Side-chain swaps in a minibinder against a RusA family nuclease

Our target was a bacterial RusA family crossover junction endodeoxyribonuclease: MIELPITPVPKPRMTRADRWKQRECVIRYWEFKDNIRSEFHDNNYTFPVPAHVIFLMPIPQSWSQKKQQKMLGQPHLQRPDKDNLEKAILDALFEEDSHVWDGRVSKFWSRTGKILIKEITPCCYIFD

Our starting design was a minibinder of 93 residues: GLRELYLEQLSLAMEGKAEKEPFKAFARLFFEEEGVRFSSEEQKDRVASDLYERALRNFQFQPERIKAYSPELQREIFVDFLRRATKRILRRQ

This is the structural model for those sequences.
Amino acid sequence: MIELPITPVPKPRMTRADRWKQRECVIRYWEFKDNIRSEFHDNNYTFPVPAHVIFLMPIPQSWSQKKQQKMLGQPHLQRPDKDNLEKAILDALFEEDSHVWDGRVSKFWSRTGKILIKEITPCCYIFD
Amino acid sequence: GLRELYLEQLSLAMEGKAEKEPFKAFARLFFEEEGVRFSSEEQKDRVASDLYERALRNFQFQPERIKAYSPELQREIFVDFLRRATKRILRRQ
Repeated sequence: MIELPITPVPKPRMTRADRWKQRECVIRYWEFKDNIRSEFHDNNYTFPVPAHVIFLMPIPQSWSQKKQQKMLGQPHLQRPDKDNLEKAILDALFEEDSHVWDGRVSKFWSRTGKILIKEITPCCYIFD
Repeated sequence: GLRELYLEQLSLAMEGKAEKEPFKAFARLFFEEEGVRFSSEEQKDRVASDLYERALRNFQFQPERIKAYSPELQREIFVDFLRRATKRILRRQ
């Protein structure tokens, strides 16, 4: 199982209306992609296909202690969307990702931001 | 100034044309500007060499996407990379 001590970051939306916010989002996004590639390179990881990619989203420190404890380990039901998080990690690793034909993506609240990647059994589809 | 050197070295890295010794000379200026401290000249040289290899590898990945940004944003992406890569290299030593 691959464990990345990296807070998940979604791919930014490139609209003209938010150009000043785009700068910070773009830098954070390239930082994320560089950190992913560095972790894979330094640890000699290979992205498995198919994989279960689990995004551990950091609990906001602004929440009360009661809310933090309640939400710990619960499904993350907010933005960023899981498909945008998946796009970001695949974009960090591959020029083209069409070979990634199967997988699972989940996101949960956690004390710290992390990404877990584990190999899973391929989905079985019976055509006949 | 140093800003122009950042953009020049980034462009060379993206094209796969960055040369080791010019890049290392640039890296030493970067270390001085950032206040990075080394235990020896040998450590500094090894860190500069590793930084070169990492930059050459990293910036040949999706270079057209980086080129689409303003020069100011390109420089910020590159400076941020240099800072993080330097810290990562030093941590492993």

The site lay mostly along a helical stretch of the target from R23 to D42. At one end, V26, I27 and W30 offered a hydrophobic surface. Further along came the acids E31, D34, E39 and D42, with K33 and R37 among them, and alongside lay K11 and the segment from D91 to E95. The binder met this surface with its third, fourth and fifth helices and the loops between them.

All the structures and binding changes here came from computation, and none was measured. Each trial was compared with the best design so far, which I'll call the parent, and a swap was carried forward only where I say so.

Consider first F61G, which was predicted to worsen binding greatly. The binder's F61, in the loop after helix 3, had rested against the target's R37, A92, L93, F94 and E95. With glycine there, the binder could not be placed with confidence. Losing the ring presumably left that patch uncovered, and glycine may also have loosened the loop.

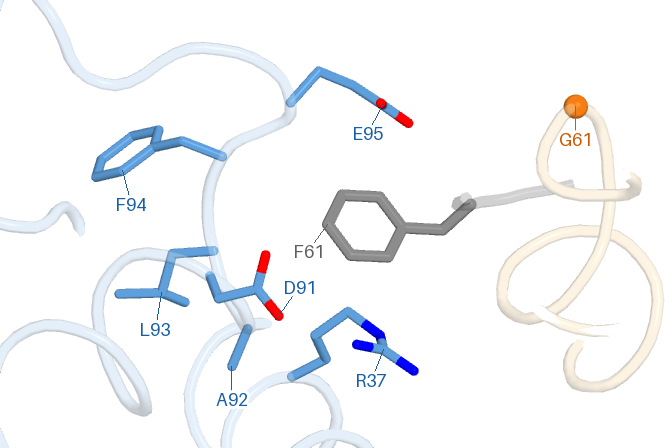
F61G laid onto the parent's pose, with the old side chain in gray, the new residue in orange, and target residues R37 and D91 to E95 in blue. These views use one predicted model apiece and draw its polar contacts as dashes; only those that persist from model to model count as bonds in the text.

Against the parent, Q62F was predicted to make a poorer binder. In the same loop, Q62 had formed hydrogen bonds with the target's K33 and the backbone of its D91. Phenylalanine could form neither, a plausible reason for the loss, though the variant gave no reliable structure to check.

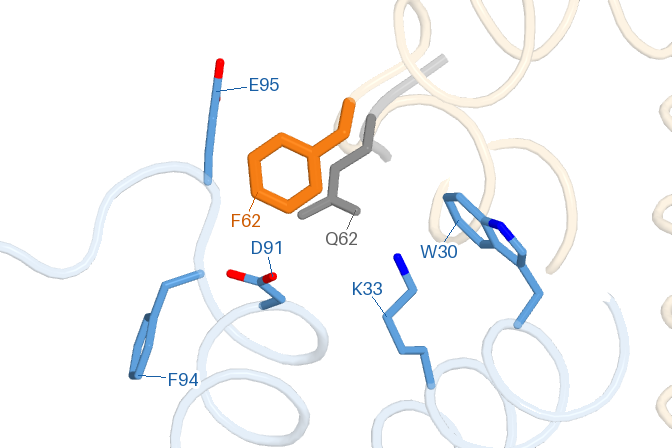
Q62F among target residues W30, K33 and D91.

The E76P variant was, by prediction, a far weaker binder than the parent. On helix 5, E76 had touched the target's R23 and I27 and formed a salt bridge with R23. No dependable pose emerged. Proline removed the charge and probably disturbed the helix too, so this trial said little about the salt bridge itself.

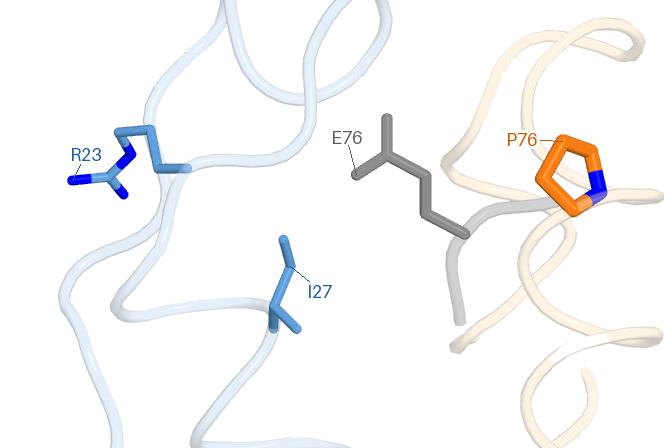
E76P beside target residues R23 and I27.

Take Q62R/Y69V, which lowered predicted binding. The pair replaced the glutamine that bonded to the target's K33 and D91, along with a loop tyrosine that lay against the target's V26 and W30 and hydrogen-bonded to W30. Valine lacked both the reach and the hydroxyl, but the new arrangement was uncertain, and either swap could have been responsible.

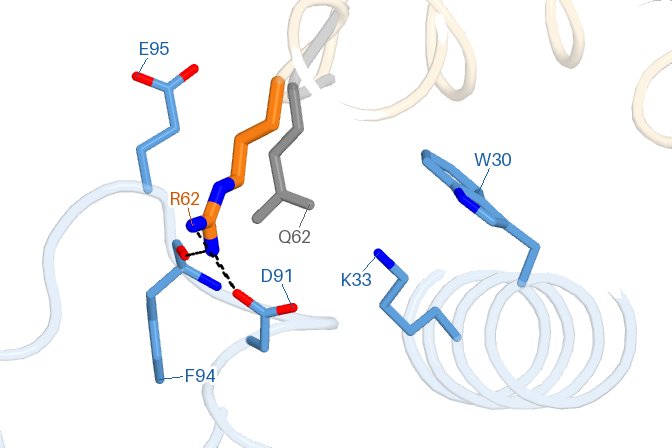
Q62R near target residues W30, K33 and D91.

Compared with the parent, I66W/R84H was expected to leave a much poorer binder. I66, on helix 4, had leaned on the target's W30. R84, on helix 5, had lain along the target's E31 and D34, with a salt bridge to D34 and a hydrogen bond to N35. Tryptophan may have been too bulky, or histidine too short and too weakly charged, but there was no trustworthy pose to consult.

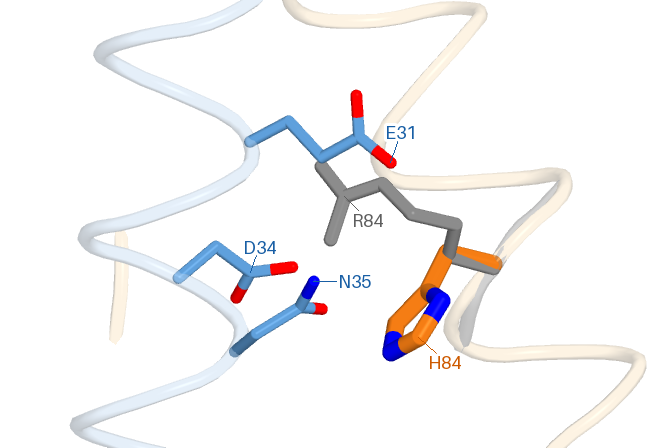
R84H laid onto the parent's pose, with target residues E31, D34 and N35.

The Q62P variant was modelled as a weaker binder than the parent. Again the loop lost the amide that had bonded to the target's K33 and D91, and again the complex was poorly defined. With an aromatic, a basic and now a rigid residue all faring worse, the basic one as part of a pair, the missing hydrogen bonds looked like the common thread.

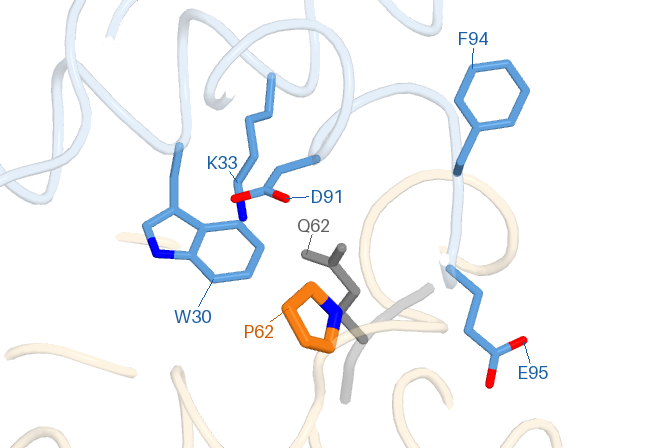
Q62P with target residues W30, K33 and D91.

Now consider R65E, which improved predicted binding. On helix 4, R65 had formed a salt bridge with the target's D91, but it also sat near the positive charges of the target's K11 and K33. Glutamate reversed the bargain, pairing with K11 and accepting D91 as a like-charged neighbor, while still touching the target's W30. The lysines apparently mattered more at this spot. Elsewhere, the binder's N58 and Q62 gained contact with the target's R37 and D91 respectively, while its R84 and R88 lost polar contacts. This design became the parent.

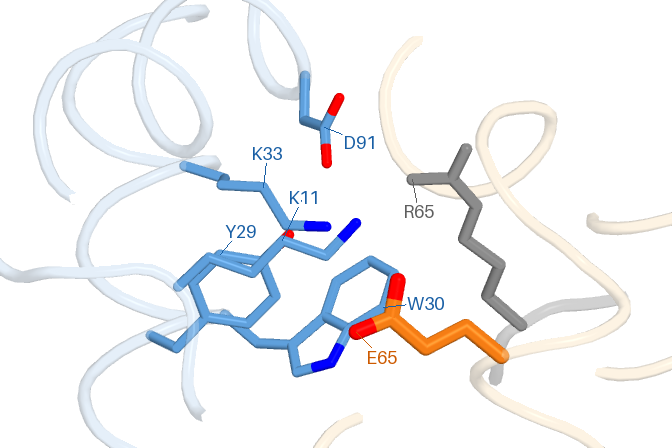
R65E among target residues K11, W30, K33 and D91.

Against this new parent, Q62F was again predicted to give a poorer binder, and this time we could see where the ring went. It settled against the target's W30 and D91, giving up the hydrogen bonds to K33 and the D91 backbone. The binder's N58 also lost some contact with the target's R37, although its R88 regained salt bridges. Added packing seemed a poor substitute for glutamine's polar bonds.

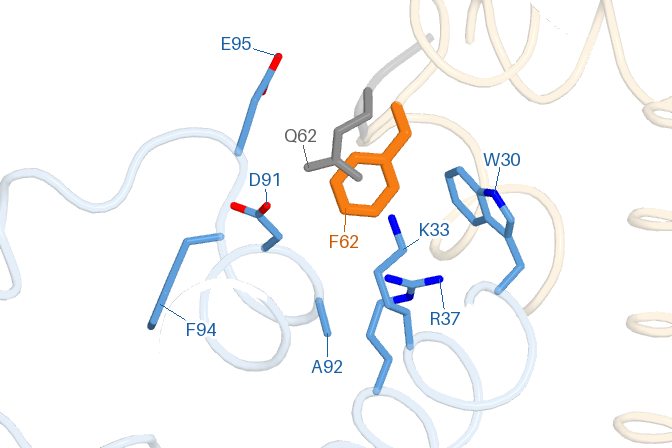
Q62F surrounded by target residues W30, K33, R37 and D91.

The R57E/N58Q variant was computed to bind far more weakly than the parent. On helix 3, R57 had rested on the target's H41, and N58 had held the target's R37 through packing and hydrogen bonds. The variant could not be positioned reliably. Perhaps the longer amide spoiled the fit to R37, or the new acid was unwelcome near the target's D42; the trial could not separate the two.

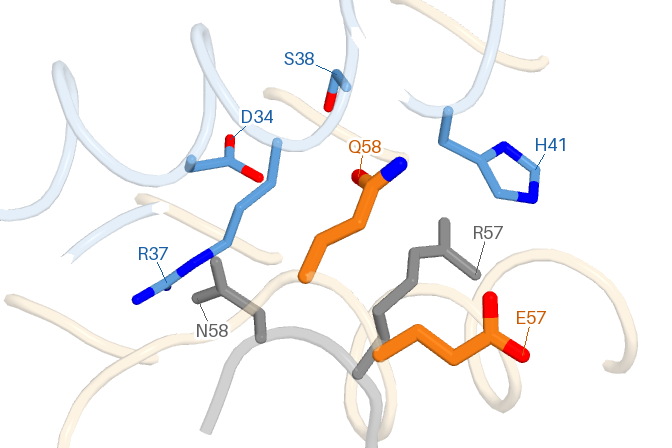
R57E/N58Q laid onto the parent's pose, with target residues D34, R37, S38 and H41.

Next came E65L, which sharply reduced predicted binding. Leucine kept helix 4 in contact with the target's W30 and removed the like charge near its D91, but it gave up the salt bridge to its K11. The binder's N58 also stopped packing against the target's R37. I would infer that glutamate had done more than remove an awkward arginine, and that its attraction to K11 was valuable in itself.

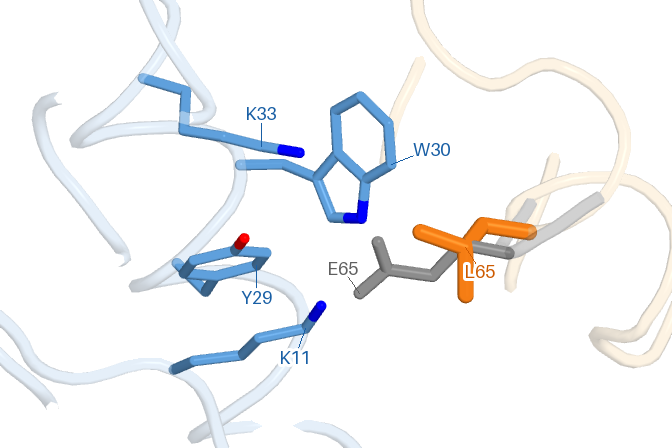
E65L beside target residues K11, Y29, W30 and K33.

Relative to the parent, E76Q/R84Y was predicted to leave a poorer binder. Both swaps took a charge off helix 5. Q76 still touched the target's I27 but let go of R23, while Y84 left the target's E31 and D34 for N35 and S38, hydrogen-bonding to N35. Each position thus lost a salt bridge, and new polar contacts from the binder's N58 and R88 apparently did not compensate. Neither swap could be blamed alone.

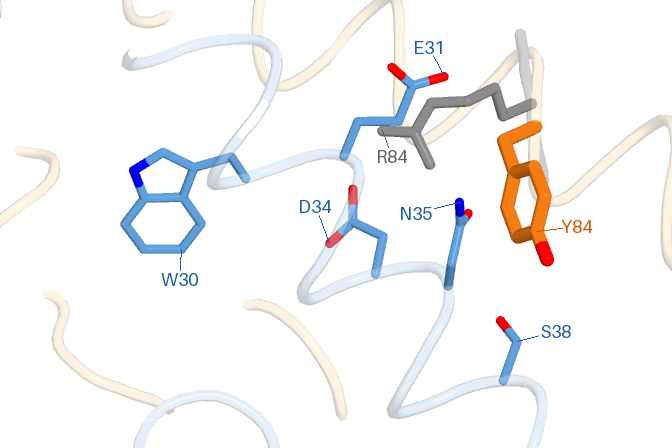
R84Y along target residues E31, D34, N35 and S38.

The I77A/F81Y variant was a much weaker binder than the parent in the prediction. Both helix 5 positions kept their target partners, W30 for position 77 and D34 for position 81. Nearby, however, the binder's Y69 lost its hydrogen bond to W30, and its R84 stopped packing against D34. A smaller side chain or an added hydroxyl may have shifted the fit, but these modest changes did not fully explain so large a drop.

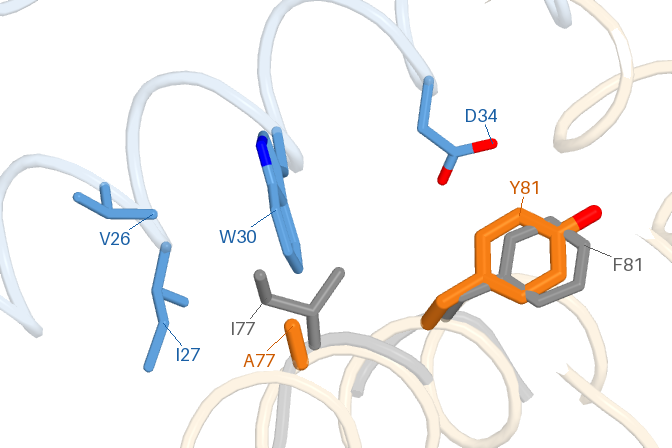
I77A/F81Y facing target residues V26, I27, W30 and D34.

Consider A68G, which strengthened modelled binding. This helix 4 position only grazed the target's R19, whether as alanine or as glycine, so the contacts offered no explanation. Glycine might have eased the turn into the following loop, but that is a guess. The swap was carried forward alongside R65E.

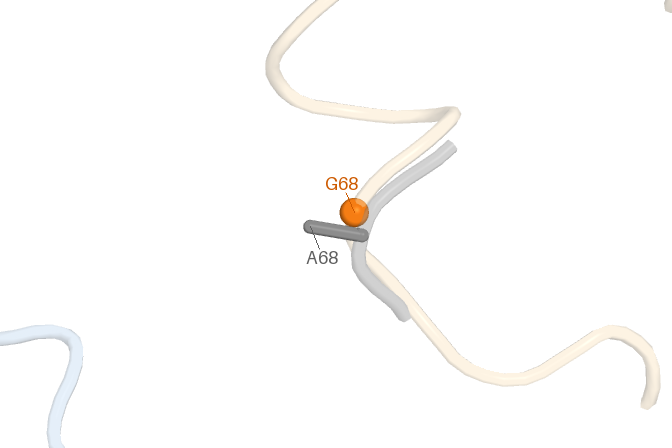
A68G on the binder, with no target residue close enough to be drawn.

Against that parent, I66L/E76R was predicted to make a better binder. Leucine kept helix 4 against the target's W30. On helix 5, arginine gave up the salt bridge to the target's R23 and lay against I27, despite now having R23 as a like-charged neighbor. The binder's F59 also reached W30, its D80 no longer sat close to the target's E31, and its Y69 lost a contact with the target's M14. Better packing may have outweighed the repulsion, though the credit belonged to the pair. Both swaps entered the parent.

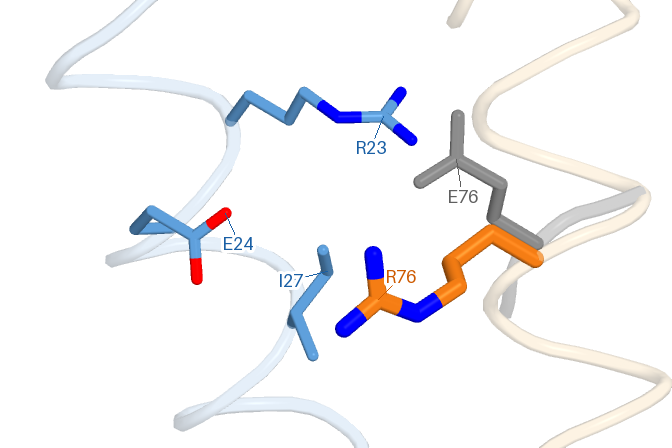
E76R next to target residues R23, E24 and I27.

The R76D variant was expected to be a weaker binder than the parent. Aspartate restored a salt bridge to the target's R23, but the short side chain lost I27, and the binder's D80 was again near the like charge of the target's E31. Regained packing by the binder's E65 and Y69 did not rescue it. This suggested that reaching I27 was worth more here than complementing R23.

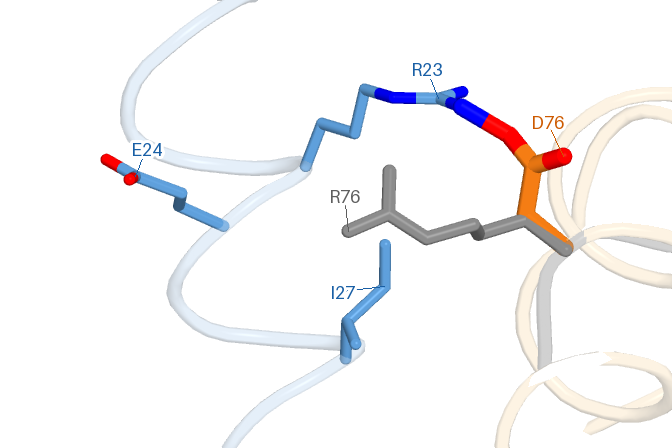
R76D next to target residues R23, E24 and I27.

Then take F59I, which worsened computed binding. From helix 3, the phenylalanine had reached the target's W30, whereas isoleucine made no consistent contact with the target. The binder's N58 also lost part of its hold on the target's R37, and its Q62 traded packing on D91 for W30. The shorter, branched side chain probably could not span the gap.

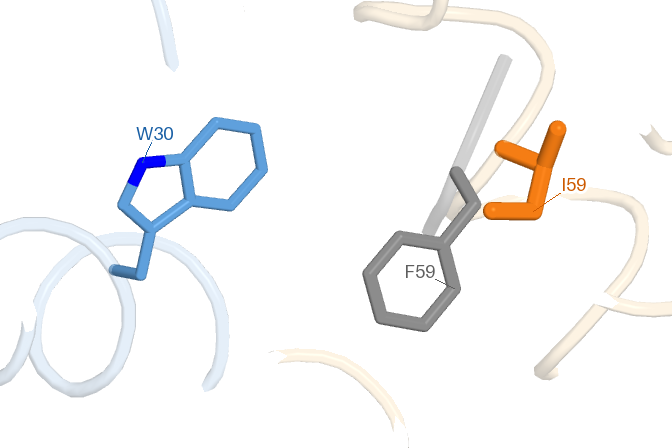
F59I with the target's W30.

Set against the parent, Q60R/F61V was predicted to give a poorer binder. Position 60, on helix 3, only brushed the target's E95 before and after. In the loop, valine kept the target's R37 but lost A92, L93 and E95, and the binder's Q62 lost its hydrogen bond to the target's K33, among other shifts. Together with F61G, this pointed toward the missing ring, although Q60R was never tested alone.

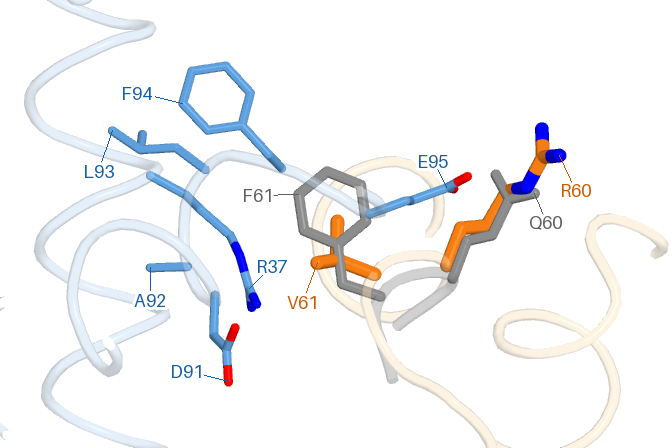
Q60R/F61V by target residues R37, A92, L93 and E95.

The R92N variant was about the same as the parent in predicted binding. Near the end of helix 5, R92 had lain against the target's D42 and formed a salt bridge with it, while asparagine hardly reached it. That bridge seemed dispensable, perhaps because the binder's R54 and R88 also paired with D42. The parent was kept.

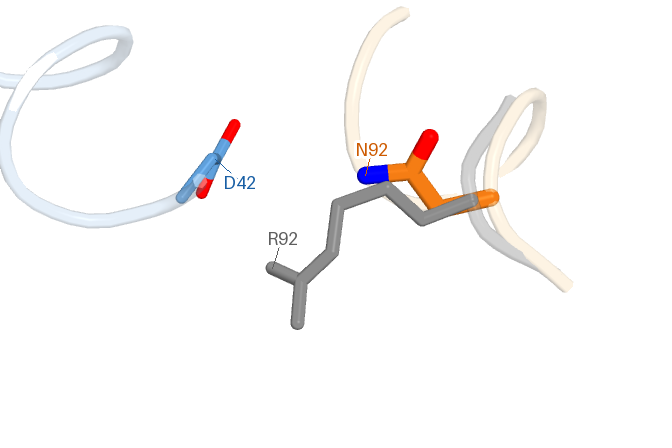
R92N near the target's D42.

Consider R84K, which greatly weakened predicted binding. The arginine on helix 5 had lain along the target's E31 and D34 and formed a salt bridge with D34. Lysine kept the charge but made only a salt bridge to E31. Positive charge alone therefore seemed insufficient, and arginine's broad, flat end probably suited this acidic surface better.

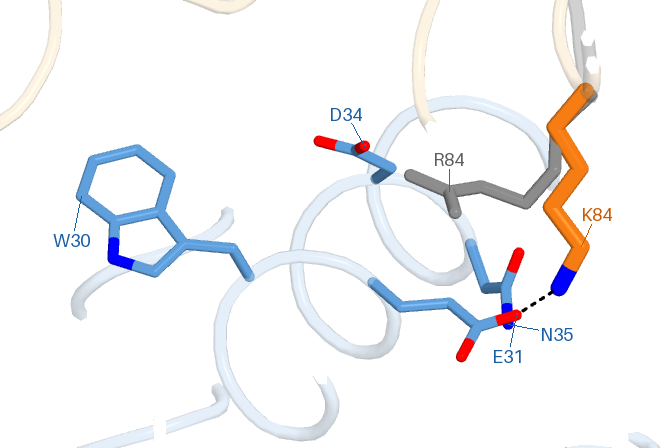
R84K among target residues W30, E31, D34 and N35.

The best design overall carried R65E/I66L/A68G/E76R. It was predicted to bind far better than the starting design, with a confidently modelled interface.

Its sequence was: GLRELYLEQLSLAMEGKAEKEPFKAFARLFFEEEGVRFSSEEQKDRVASDLYERALRNFQFQPEELKGYSPELQRRIFVDFLRRATKRILRRQ

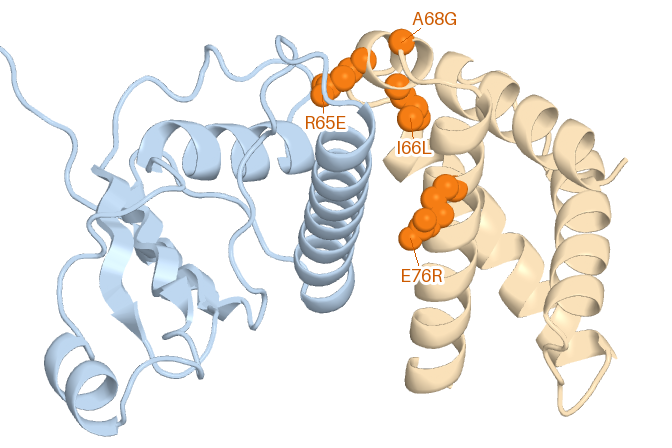
The whole final complex, with the target in pale blue, the binder in pale orange, and the side chains that differ from the start as orange spheres.

So what did this target want from a binder? The predictions favored hydrophobic cover for the target's V26, I27 and W30, supplied by the binder's F59, L66, Y69, L73 and I77, with a ring preferred to isoleucine at 59. In the binder's loop, they favored a large aromatic at 61 against the target's R37, A92 and L93, and glutamine at 62 to hydrogen-bond with the target's K33 and D91. They also favored an acid at binder position 65 facing K11, arginine at 84 against E31 and D34, and, more tentatively, a long side chain at 76 reaching I27. Glycine at 68 helped for reasons the contacts did not reveal, while the salt bridge from 92 appeared optional.

The predictions argued against shrinking the rings at 59 and 61, giving up the amide at 62, putting leucine or arginine at 65, placing proline or aspartate at 76, and treating lysine as a stand-in for arginine at 84. They also disfavored R57E/N58Q and I77A/F81Y, though those swaps were tested only as pairs.